The target was 6-pyruvoyl-tetrahydropterin synthase from Fervidicoccus fontis.

Target sequence: MSGNISLGRVNKIQVGVENISFDASHYTKSSDGKCENLHGHTFILSVEYEGNFNQESGMVFDFIELKKIIKDVIKDYDHKLILPAKDKENTRIEGEFSLSVKYLDYPAATTEYIALSIFHDIAEKLKGRIKIKLYEGMNNYVVIEGESA

Starting minibinder sequence: GRRYHDFFLEADENGKPLFVFVAAQAVPPAAPGGLIVIYVYPFPLDLSDEELEAKKRRVLRALREAGISEEDLRRAERILDELIAAIKRLRQ

All structures and changes in binding described here were computed, and none was measured.

The first round combined R2Y with I38K and was predicted to be harmful, so the starting design remained the incumbent. Binder Arg2 had formed a salt bridge with target Glu36, while Ile38, in the binder's third strand, had rested against target Thr91 and paired its backbone with Arg92 and Glu94. The mutant could not be placed reliably. Losing the charge pair or confining a lysine in the interface might have been responsible.

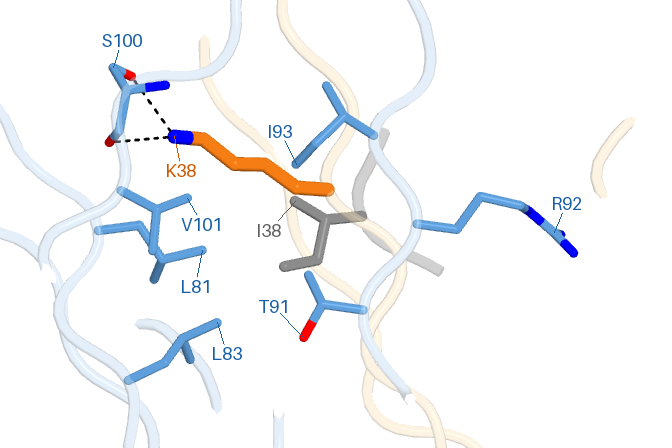
I38K is shown near target Thr91, Arg92 and Ile93, with the old side chain gray, the new one orange and target residues blue. These views use one predicted model apiece and draw its polar contacts as dashes; the text counts only contacts that most of the models share.

D6Q and L9A, in the first strand, left predicted affinity about level and were not retained. Binder Gln6, like the aspartate, lay against target His39 and hydrogen-bonded to the Gly40 backbone. Position 9 still bonded to target His79 through its main chain, which required no leucine.

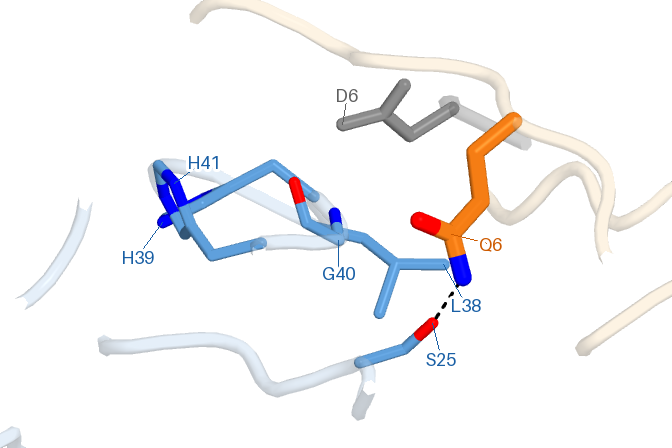
D6Q is shown beside target His39, Gly40 and His41.

With V37I and V40A, predicted affinity rose, giving a new incumbent. Binder Ile37 preserved the contact with target Glu94. Ala40 kept the backbone hydrogen bonds to target Glu94 and Glu96 and added one to Phe97, while binder Tyr41 reached Gly95. The third strand may have paired more fully, although neither mutation was tested alone.

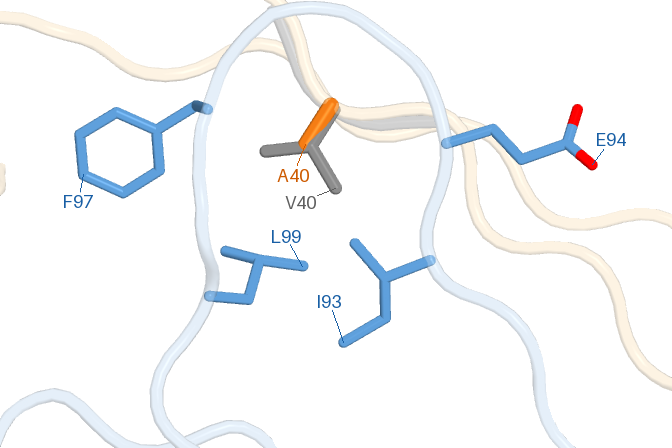
V40A is shown among target Ile93, Glu94, Phe97 and Leu99.

L18W with V22W was expected to hurt severely and was discarded. In the second strand, binder Leu18 had touched target Phe97 and Val22 had touched Leu38. No dependable complex emerged with the tryptophans, perhaps because at least one rigid indole ring was too bulky.

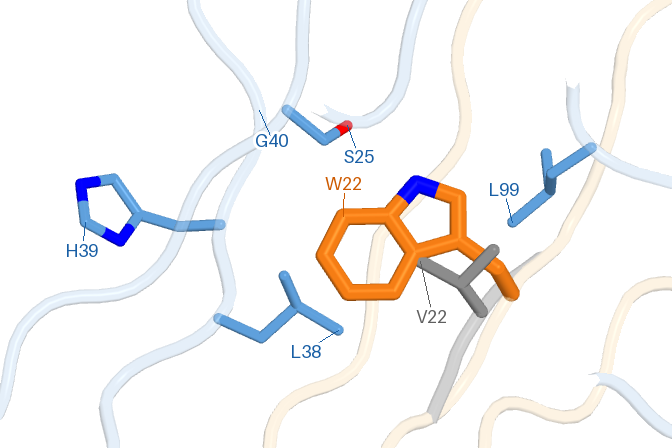
V22W is shown near target Ser25, Leu38 and Leu99.

The pair R2E and I36T was predicted to be harmless but offered no gain, and the incumbent stood. Binder Glu2 only grazed target Glu36, which the arginine had contacted. The shorter Thr36 lost touch with target Tyr27 and Lys29 but kept the backbone bonds to Asn90 and Arg92, suggesting that strand pairing mattered more here than the side chain.

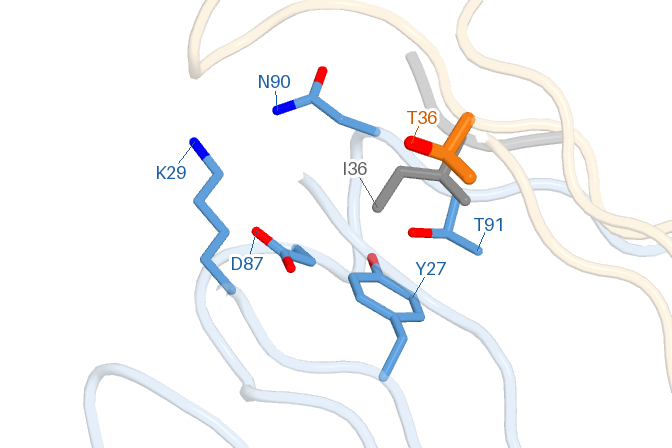
I36T is shown with target Tyr27, Lys29 and Asn90.

Y4N and V22M were together predicted to be helpful, and both were carried forward. Binder Asn4 gave up the tyrosine's contact with target Cys35, whereas Met22 extended beyond Leu38 to Leu99, as a flexible nonpolar chain can. Binder Arg3 also gained a backbone bond to target Glu36, and Ile38 met Tyr27, so the benefit may have been distributed.

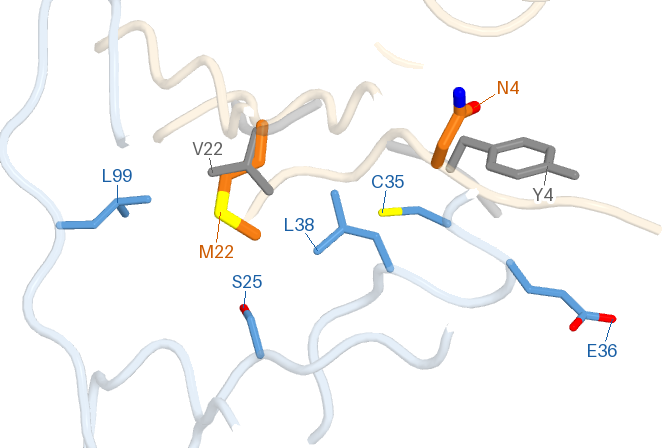
V22M and Y4N are shown with target Cys35, Glu36, Leu38 and Leu99.

Predicted affinity fell steeply with G34Q and K55H, which were rejected. Binder Gly34, in a loop, had only brushed target Asn90, while Lys55, on the first helix, had formed a salt bridge with Glu96. The model found no convincing arrangement for the mutant. A shorter, mostly neutral histidine would sustain that bridge poorly, and the loop may have needed glycine's flexibility.

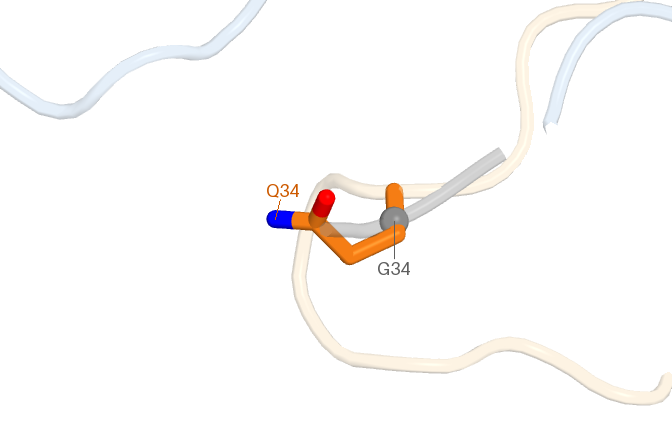
G34Q is shown with no target residue close enough to be drawn.

L9P with A40M was expected to help and became the incumbent. Binder Pro9 made no lasting target contact, but the leucine had contributed little. Met40 kept its backbone bonds and spread from target Leu99 to Ile93 and Phe97, a hydrophobic patch compatible with methionine. Elsewhere, binder Arg3 and Asp6 gained hydrogen bonds to target His39, and Phe8 reached Gly40.

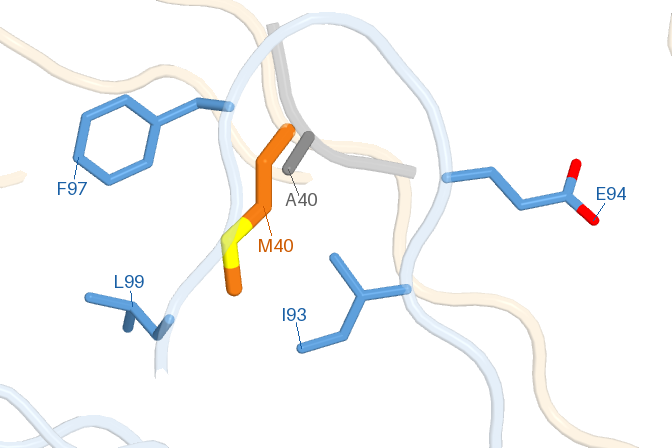
A40M is shown among target Ile93, Phe97 and Leu99.

The combination of R3Q and A23F was predicted to be harmful and was set aside. Binder Arg3 had bonded to the backbones of target Glu36 and Leu38 and to His39, whereas Gln3 merely skimmed Gly40 and His41. Phe23 stayed as marginal to target Leu38 as alanine had been. The binder shifted and Asp6 lost its hold on target Gly40, suggesting that the long basic residue had helped to position this end.

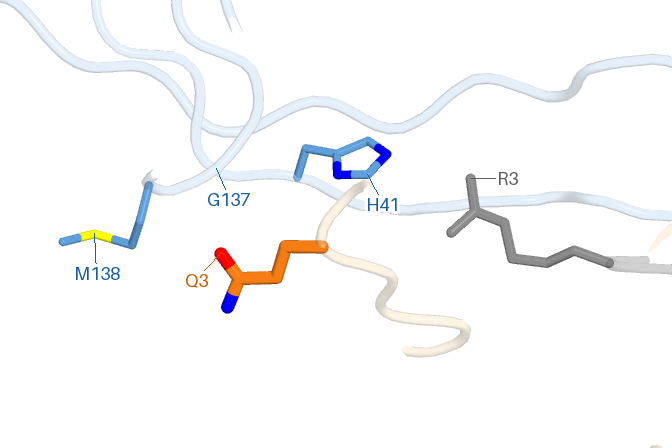
R3Q is shown near target His41, Gly137 and Met138, with the old binder laid onto the new pose.

A26M and Y41R lowered predicted affinity sharply, leaving the incumbent in place. Binder position 26 exchanged target Lys34 for Gly33. Arg41 still touched target Glu96 but lost the tyrosine's contact with Gly95, and binder Met40 lost its backbone bond to Phe97. A flat ring may have suited this stretch better than a positive charge, despite the nearby glutamate.

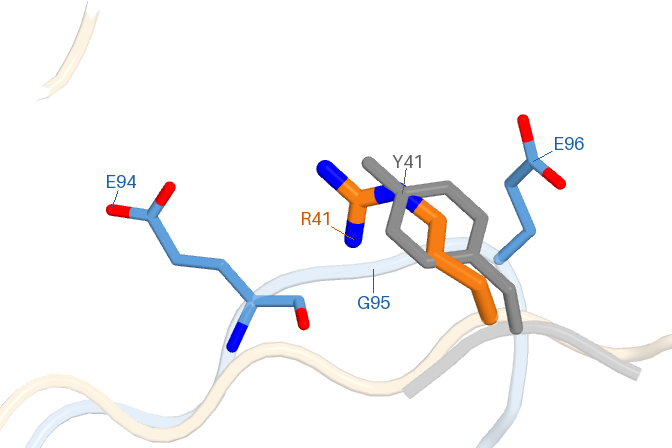
Y41R is shown beside target Glu94, Gly95 and Glu96.

The triple mutation G33Y, Y41L and P42G was expected to hurt badly and was dropped. Binder Gly33 had been peripheral, but Tyr41 and Pro42 had covered target Gly95 to Phe97. No trustworthy binding mode remained. Removing both rings could have loosened the end of the strand, although replacing the loop glycine was also a possible cause.

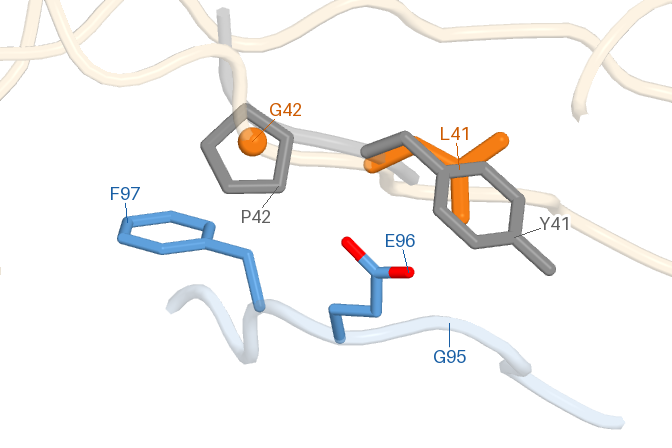
Y41L and P42G are shown with target Gly95, Glu96 and Phe97.

Under Y41W and P42M, predicted affinity fell, and neither was kept. Binder Met42 preserved the proline's contacts and added a backbone bond to target Glu96, but Trp41 lost Gly95. Further away, binder Arg3 and Asp6 lost their hydrogen bonds to target His39. Aromatic character at position 41 was apparently not enough, at least without the proline.

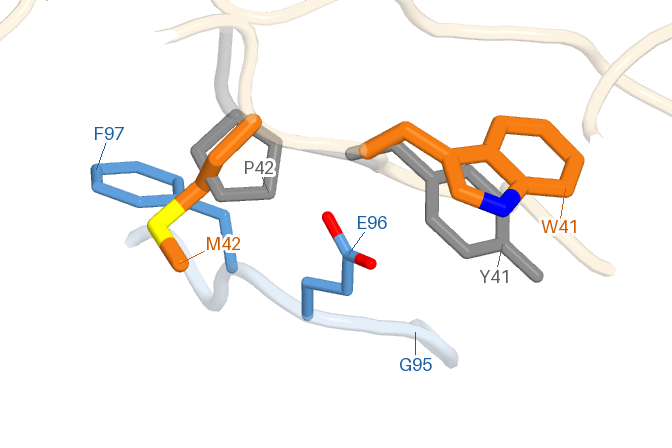
P42M and Y41W are shown beside target Gly95, Glu96 and Phe97.

A11G with I38L was predicted to be very harmful, so the incumbent stayed. Binder position 11 remained at the fringe of target Phe97. Leu38 kept its backbone pairing but traded target Tyr27 for Leu38, Thr91 and Ile93, while binder Arg3 lost its bonds to target Glu36, Leu38 and His39. The different branching may have altered the binder's seating, or the glycine may have weakened the first strand.

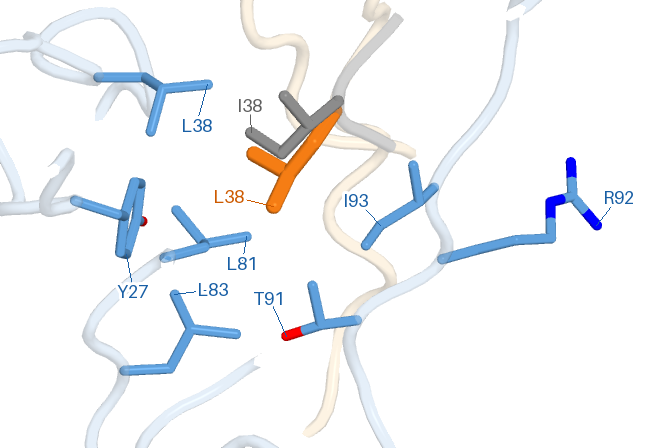
I38L is shown among target Tyr27, Leu38, Thr91 and Ile93.

E10N, A26Y and M40A raised predicted affinity and were adopted. Binder Asn10 hydrogen-bonded to the backbone of target His79 and, like the glutamate, lay against His79 and Phe97. Tyr26 covered target Gly33 as well as Lys34, and binder Phe8 gained Asp23, Ala24 and Ser25. Ala40 surrendered the methionine's side-chain contacts with target Ile93 and Phe97 but kept the backbone bonds. Since swaps in both directions had accompanied gains, size at position 40 was probably secondary.

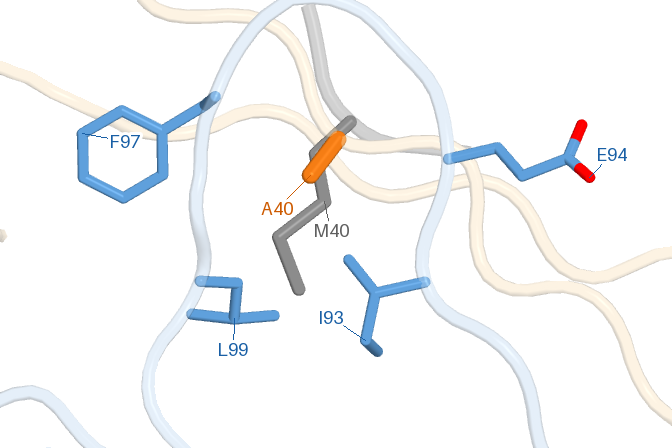
M40A is shown with target Ile93, Phe97 and Leu99.

R3K, V20I and I36M were expected neither to help nor to hurt and were not carried forward. Binder Lys3 preserved the arginine's backbone bonds and hydrogen-bonded to target His39, while Ile20 stayed against Phe97. Met36 exchanged target Lys29 for Lys34 with its strand pairing intact, consistent with the earlier tolerance of threonine.

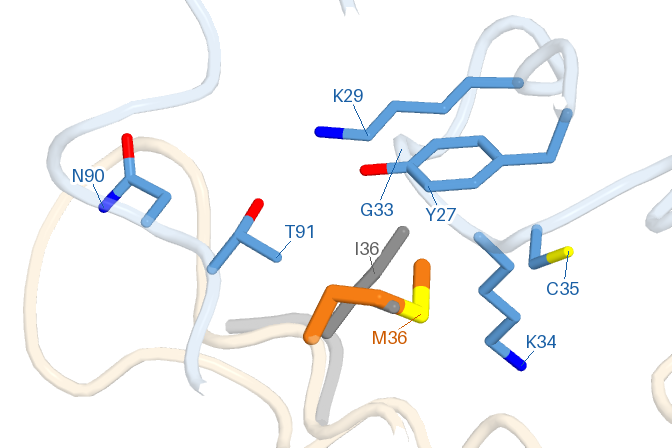
I36M is shown with target Tyr27, Lys29, Lys34 and Cys35.

The best design carried Y4N, L9P, E10N, V22M, A26Y, V37I and V40A. It had a confidently modelled interface and a much higher predicted affinity than the start.

Final sequence: GRRNHDFFPNADENGKPLFVFMAAQYVPPAAPGGLIIIYAYPFPLDLSDEELEAKKRRVLRALREAGISEEDLRRAERILDELIAAIKRLRQ

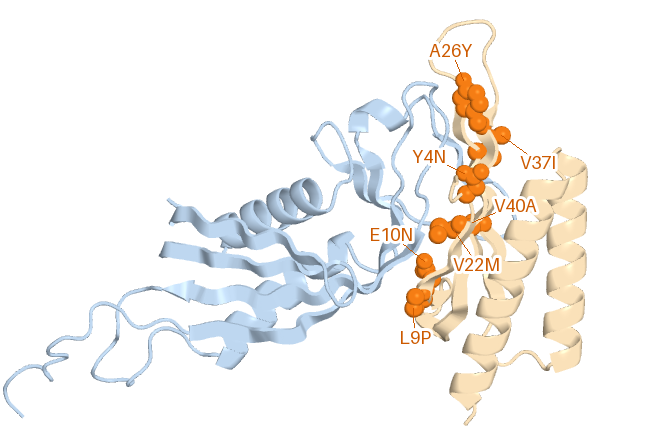
The final complex is shown with the target pale blue, the binder pale orange and the side chains that differ from the start as orange spheres.

Overall, the predictions favored a binder strand paired, through positions 36, 38 and 40, with the target backbone from Asn90 to Phe97. Position 36 tolerated threonine or methionine and position 40 took alanine or methionine, while the best designs kept Ile38, Tyr41 and Pro42. Binder Lys55 and Arg58 supplied positive charge opposite target Glu96. Nonpolar side chains at 18, 20 and 22 covered target Phe97, Leu38 and Leu99, and binder Phe8 lay across Asp23 to Ser25. Near target His39, the models preferred arginine or lysine at position 3 and accepted aspartate or glutamine at 6. Asn10 and Tyr26 extended or maintained the edges, against target His79 and Lys34.

The predictions disfavored variants with tryptophans at 18 and 22, glutamine at 3, histidine at 55, or replacements for Ile38, Tyr41, Pro42 and the binder's loop glycines at 33 and 34. Because every mutation was tested alongside others, these cautions applied more securely to the combinations than to any single residue.